Editing a nanobody against an MGMT family protein

The target is an MGMT family protein from Bacillota, possibly one domain of it: MEPKNPSEPSFAQRVEEALLQVPPGRVVTYGGLALLAGRPRAARAVGMLMARNPYGELLPCHRVVSASGELSSRSFRQEQARRLRAEGVEVVDFHVDLSRYGWDGRSRS

The starting binder is a nanobody, numbered sequentially rather than by an antibody scheme: QVQLVETGGGLVQPGGSLRLSCTASGFTFSLYSMTWYRQAPGKQRELVAVISRGGNNQNYTDSVRGRFTISRDNTKNMVYLQMNSLKPEDTAVYYCNVLSSDSWGQGTQVTVSS

Computed backbone of the complex, before any changes:
């Protein structure tokens, strides 16, 4: 059971915090978010959290892609591509080059 | 136990400004992203702004973007909402909260009326 108000954030809260930090023009994978949230093998759990996202546009879920760089479900991927392109991300055939646009959790200074 | 105390609400004319404050206690504030929600009469509570635990990342719903600014002070365990260019549609009880939490304070009433 994930604690609601503990001394430490829950896994869901850590995923959401990591997602909020992904900068415009960068993407992260489901597995990358799981790693940043401290459960590196929990990519499927991250996917379930993203599918149930109650925060809509306030969390940048459009910046989350598969391990191959493929965009989300067919019903969202056109909107996702538009949002990514508006941030300067090149999207080709609903695919993003992770070597160019992948974010590893580090801030640039 | 988590306590959240919202202050700074009031009656203001359209186009006016208010600054809301939220004092947080009972948890390690600096480890959590914080939110502001609002609830208008007869409507469901809606999220309006979020800020990352370090304060460096913020986001807003479209209806308030460009008018509201969320900020935080981790040394004082406080989160703020600066509300500018207020409209009658912003009339609501405003609540702060921890992201992905259901622990609520009493809220603070904001009324925008001529």
């Amino acid at each position: 059971m994930e604690p609601k108000n503990p001394s430490e954030p829950s896994f869901a809260q850590r995923v959401e915090e990591a997602l909020l930090q992904v900068p415009p023009g960068r993407v992260v994978t489901y597995g990358g978010l799981a790693l940043l949230a401290g459960r590196p093998r929990a990519a499927r759990a991250v996917g379930m959290l993203m599918a149930r996202n109650p925060y809509g546009e306030l969390l940048p879920c459009h910046r989350v892609v598969s391990a191959s760089g493929e965009l989300s479900s067919r019903s969202f991927r056109q909107e996702q591509a538009r949002r990514l392109r508006a941030e300067g991300v090149e999207v080709v055939d609903f695919h993003v080059d992770l070597s160019r646009y992948g974010w590893d959790g580090r801030s640039r200074s | 136990q988590v306590q959240l105390v919202e202050t700074g609400g009031g009656l203001v004319q359209p186009g006016g400004s208010l600054r809301l404050s939220c004092t947080a206690s009972g948890f390690t504030f600096s480890l959590y992203s914080m939110t502001w929600y609002r609830q208008a009469p007869g409507k469901q509570r809606e999220l309006v702004a979020v800020i990352s635990r370090g304060g460096n990342n913020q986001n807003y719903t479209d209806s308030v973007r460009g008018r509201f600014t969320i900020s935080r002070d981790n040394t004082k365990n406080m989160v703020y909402l600066q509300m500018n260019s207020l409209k009658p549609e912003d009339t609501a009880v405003y609540y702060c909260n921890v992201l992905s939490s259901d622990s609520w304070g009493q809220g603070t009433q904001v009324t925008v009326s001529s």

All structures here are computed, and the effect of each edit is inferred from them rather than measured.

The first candidate carries Y32D+S100G, and the predicted outcome is a large loss of binding relative to the starting design, our initial reference. In that reference, Tyr32 of CDR1 lies against target Glu8, Pro9 and Gln13 and hydrogen bonds to the backbone of Pro6 and Glu8. Ser100 of CDR3 hydrogen bonds to target Glu16 and Tyr55. The candidate has no reliable pose, and the two edits cannot be judged separately.

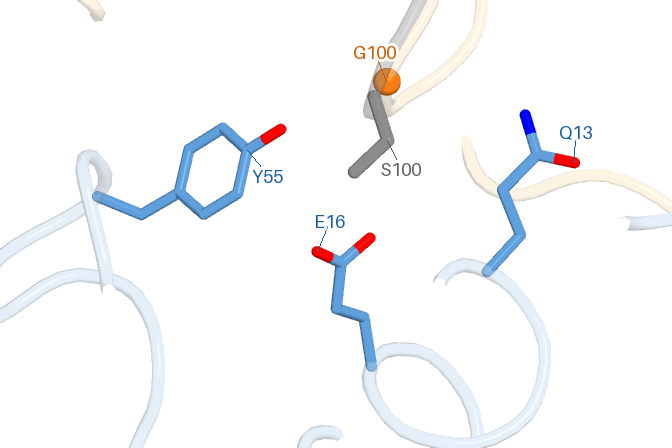
S100G laid onto the reference pose near target Gln13, Glu16 and Tyr55, with the old side chain in gray, the new in orange and target residues in blue. The close-ups each come from a single predicted structure, whose polar contacts are dashed; the text goes by what most predictions agree on, which may be fewer bonds.

The S33R form of the binder is predicted to grip the target far less tightly. Ser33 in CDR1 hydrogen bonds to target Glu17. Arginine might seem a natural partner for glutamate, but no convincing complex emerges, which suggests that its long side chain does not fit where serine does.

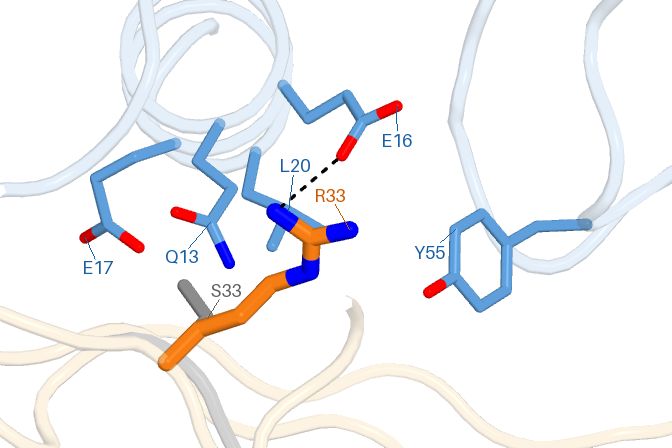
S33R with target Glu16, Glu17 and Leu20.

When placed in the reference, L99P appears strongly unfavorable to modelled binding. Leu99 in CDR3 rests against target Glu16 and Tyr55, and its backbone hydrogen bonds to Gln13. Proline offers less reach, lacks an amide hydrogen and constrains the loop, any of which could explain why this candidate finds no settled position.

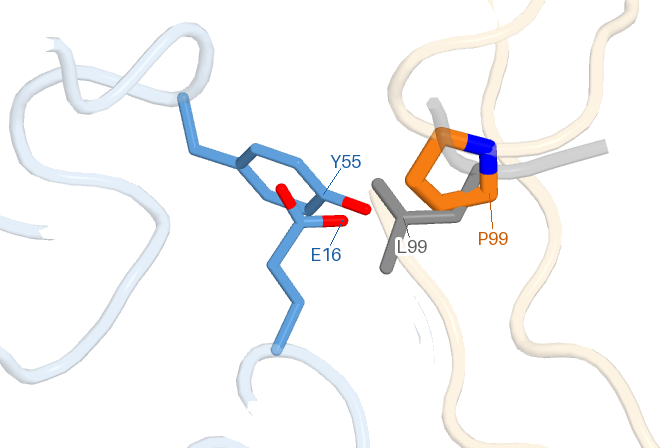
L99P with target Glu16 and Tyr55.

The computed outcome of Y32R is a large loss of binding, with no dependable pose. Although target Glu8 is nearby, a flexible, charged side chain is probably a poor substitute for the flat ring that covers Pro9 and Gln13.

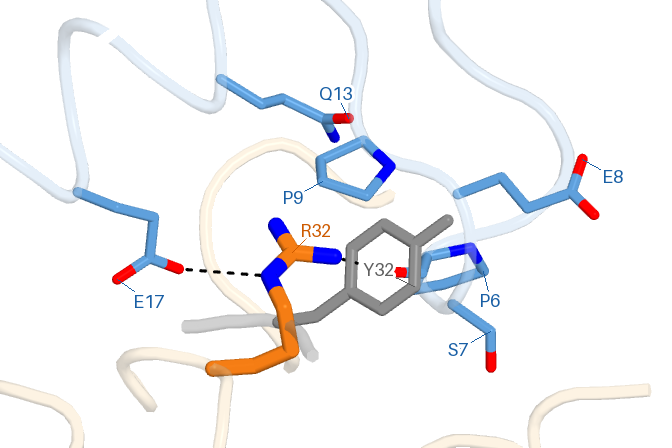
Y32R with target Glu8, Pro9 and Gln13.

The Y32A+L99Y candidate is expected to hold the target much more weakly. Alanine removes the ring beside target Pro9, while tyrosine adds bulk where leucine meets target Glu16 and Tyr55. The docking becomes uncertain, and either edit could be responsible.

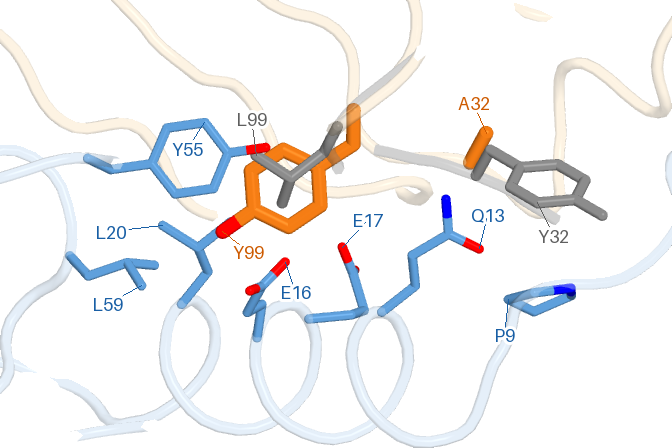
Y32A+L99Y with target Pro9, Gln13, Glu16 and Tyr55.

The pair N57D+S101L proves highly unfavorable to predicted binding. Binder Asn57, in CDR2, touches target Leu20 and Gln21, whereas Ser101 in CDR3 has no consistent partner. A negative charge may be unwelcome beside a helix that also carries Glu16 and Glu17, but without a trustworthy pose, an effect of leucine on CDR3 remains possible too.

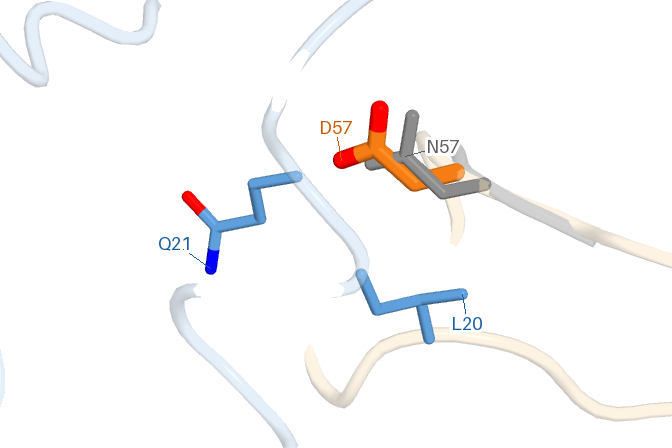
N57D with target Leu20 and Gln21.

For Y32L, the prediction is a large drop in binding. Leu32 still touches target Pro9 and Gln13, but the contact with Glu8 and both hydrogen bonds to the target backbone disappear. Elsewhere, binder Leu47 loses touch with target Tyr55, Asn57 parts from target Gln21, and Ser100 loses its backbone hydrogen bond to Tyr55. Hydrophobicity alone seems insufficient at position 32, where the ring may help seat the whole binder.

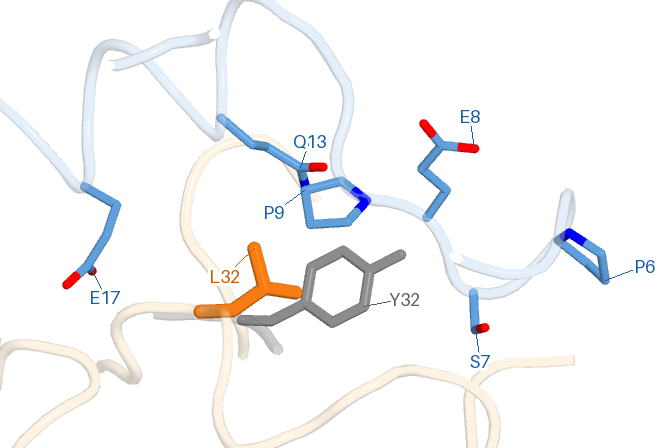
Y32L with target Pro6, Glu8, Pro9 and Gln13.

With S33Y+S100H, the modelled grip is far weaker. Both edits put rings in place of small serines, one bonded to target Glu17 and the other to Glu16 and Tyr55. Crowding is a plausible cause, though the candidate yields no clear pose to show where.

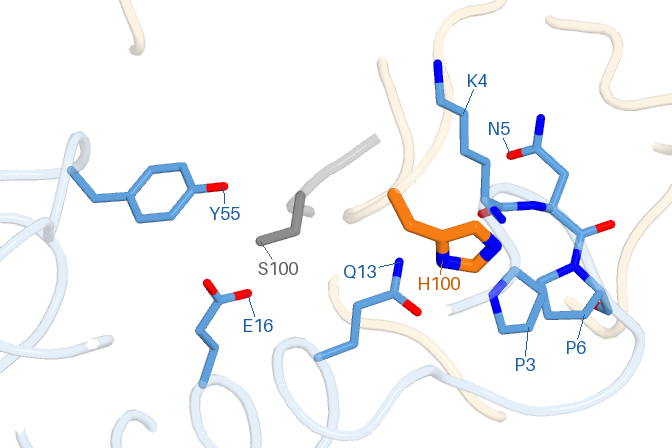
S100H laid onto the reference pose near target Gln13, Glu16 and Tyr55.

In the reference, Y32A+V98N appears very unfavorable to computed binding. Val98 in CDR3 only grazes target Gln13, so the loss of the Tyr32 ring is the more obvious suspect. However, no firm pose is found, and a polar asparagine at 98 might also disturb the loop.

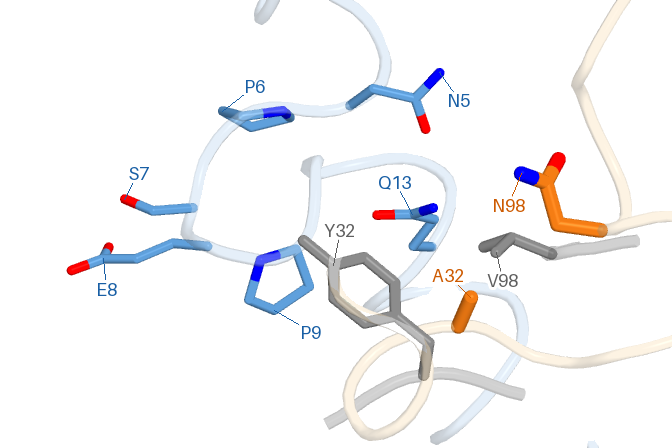
Y32A+V98N with target Pro6, Glu8, Pro9 and Gln13.

The predicted outcome of S52F is a steep loss of binding. Ser52 in CDR2 sits against target Leu20. Phenylalanine would suit leucine chemically, but the complex no longer takes a definite shape, implying too little room for a ring.

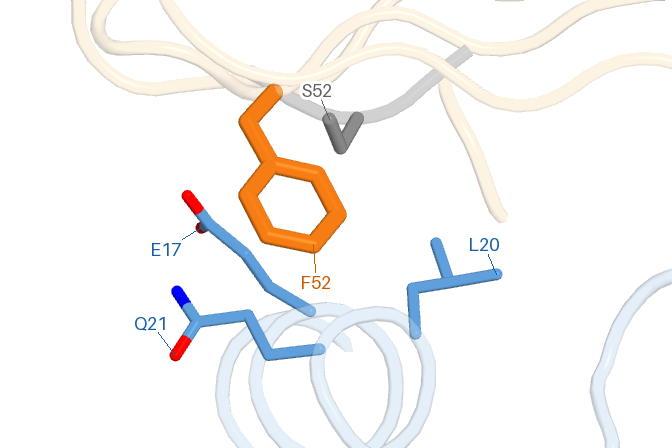
S52F with target Glu17, Leu20 and Gln21.

The S52Y form is also expected to grip far less tightly, again without a credible pose. Its hydroxyl could in principle bond to target Glu17 or Gln21, yet it fares like phenylalanine. This supports size as the obstacle beside Leu20.

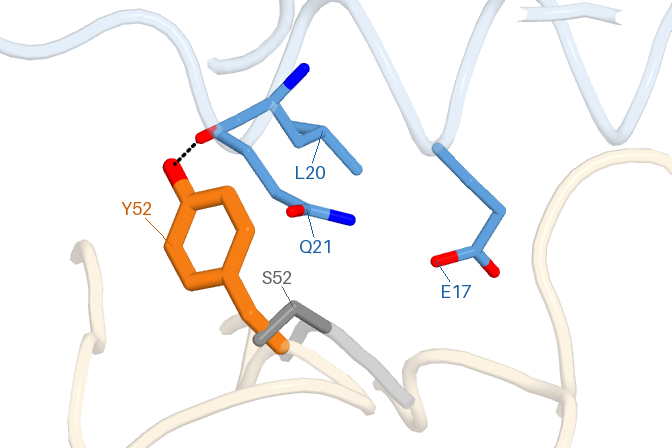
S52Y with target Glu17, Leu20 and Gln21.

It seems that F27L is inconsequential for predicted binding. This CDR1 position merely brushes target Pro6 with either side chain, so little is gained or lost. The starting design remains the reference.

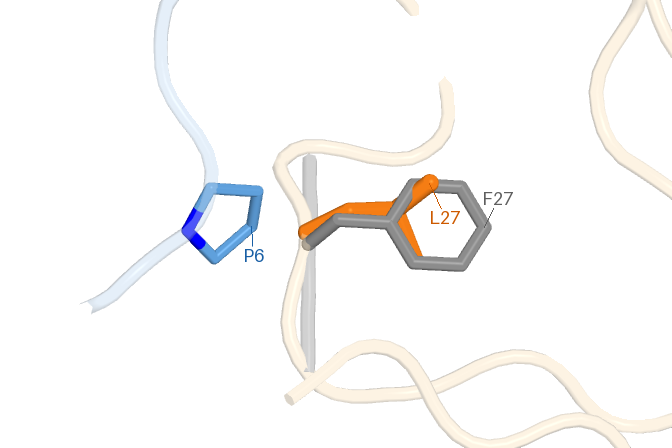
F27L with target Pro6.

The computed outcome of S100G+S101D is a gain in binding, and this candidate becomes the reference. Gly100 gives up the serine's side-chain hydrogen bonds to target Glu16 and Tyr55 but keeps the backbone bond to Tyr55. Asp101 makes only a glancing contact with target Gln13. These contacts do not explain the gain, and neither edit can be credited alone. The result does suggest that Y32D was the main liability in the first candidate, which also had Gly100.

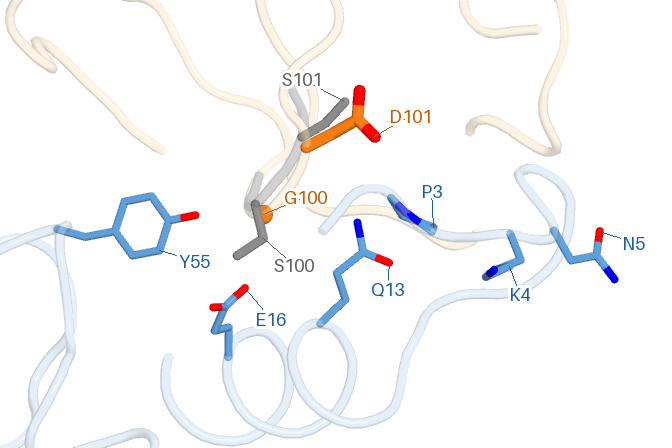
S100G+S101D with target Gln13, Glu16 and Tyr55.

The Y32H+G100S form is predicted to grip less tightly than the new reference, and is set aside. Of the tyrosine's partners on the target, His32 retains only Pro9, although binder Thr28 gains a hydrogen bond to the backbone of target Ser7. The restored Ser100 bonds to target Glu16, but the backbone bond to Tyr55 is lost. A smaller, more polar ring may cover the target loop poorly, though the edit at 100 could also contribute.

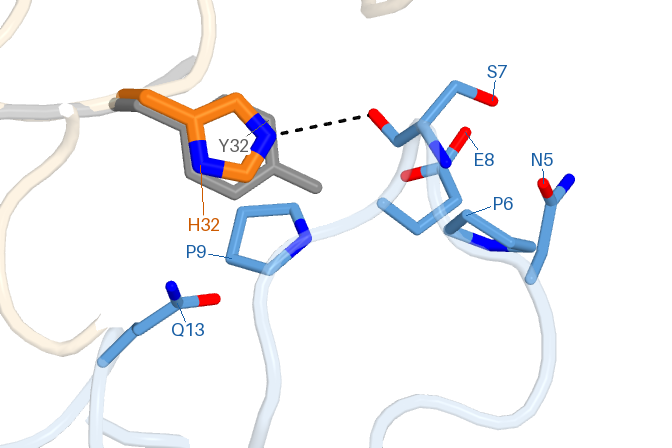
Y32H with target Ser7, Glu8, Pro9 and Gln13.

When placed in the reference, Y32F appears favorable to modelled binding, and it is kept along with Gly100 and Asp101. Phe32 cannot make the tyrosine's hydrogen bonds, but it lies against target Pro6, Ser7, Glu8, Pro9 and Gln13. Binder Thr28 also comes to touch Ser7, while Arg53 in CDR2 loses its salt bridge to target Glu17. The likely requirement at 32 is thus a six-membered aromatic ring, which may settle more closely against the proline-rich loop without a hydroxyl.

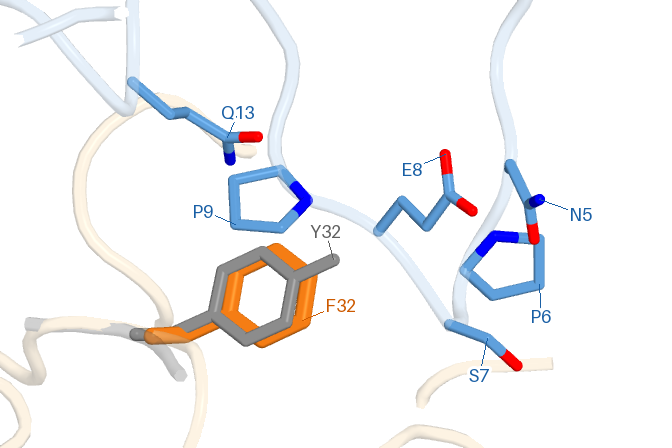
Y32F with target Pro6, Ser7, Glu8, Pro9 and Gln13.

The predicted outcome of N57V is a gain in binding, so it too joins the reference. Val57 keeps the contact with target Gln21 but not with Leu20, and Thr28 no longer touches target Ser7. The neighboring binder residue, Asn56, now hydrogen bonds to Gln21. The benefit may therefore be indirect, with a compact, branched side chain positioning CDR2 for that bond.

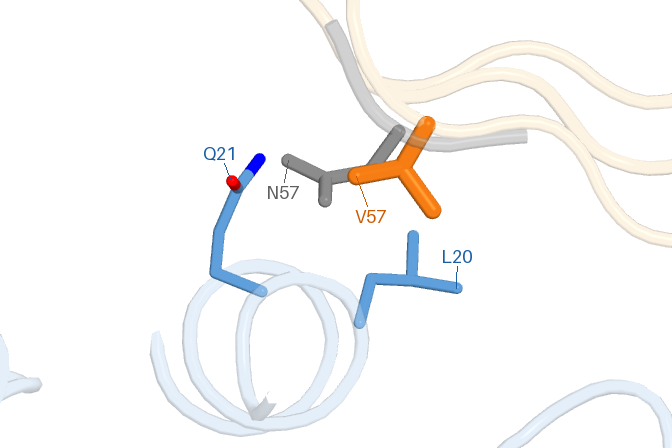
N57V with target Leu20 and Gln21.

The best design carries Y32F+N57V+S100G+S101D. It has a confidently modelled interface and is predicted to bind far better than the starting design.

Its sequence is: QVQLVETGGGLVQPGGSLRLSCTASGFTFSLFSMTWYRQAPGKQRELVAVISRGGNVQNYTDSVRGRFTISRDNTKNMVYLQMNSLKPEDTAVYYCNVLGDDSWGQGTQVTVSS

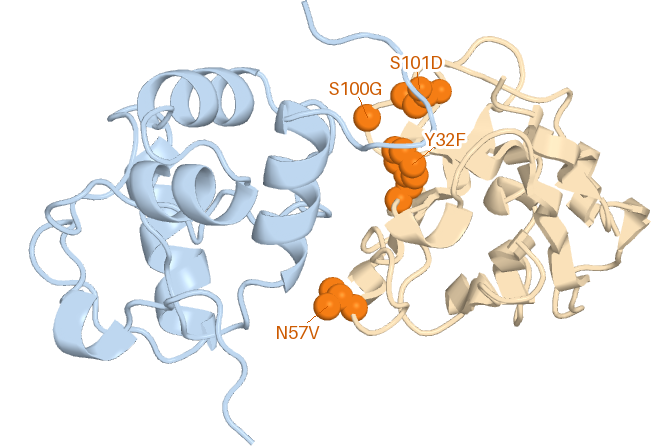
The final complex, with the target in pale blue, the binder in pale orange and the side chains that differ from the start as orange spheres.

The predictions favor a binder that covers the target's Pro6 to Pro9 loop and Gln13 with an aromatic ring at position 32, preferably phenylalanine, with Leu31 alongside on Pro9. Along the target helix, they favor small residues at binder positions 33 and 52, with Ser33 and the Arg53 backbone bonding to Glu17, and valine at 57 beside Gln21, which bonds to Asn56. In CDR3 they favor Leu99 against target Glu16 and Tyr55, followed by Gly100 and Asp101 as a pair, with backbone hydrogen bonds from 99 to Gln13 and from 100 to Tyr55. Binder Leu47, Val50, Asn59 and Thr61 gather around target Leu58, though no candidate tests them.

The predictions disfavor charged or aliphatic residues at 32, bulky ones at 33 or 52, and proline at 99. Against this target, good fit and backbone hydrogen bonds appear to matter more than adding opposite charges or preserving every side-chain hydrogen bond.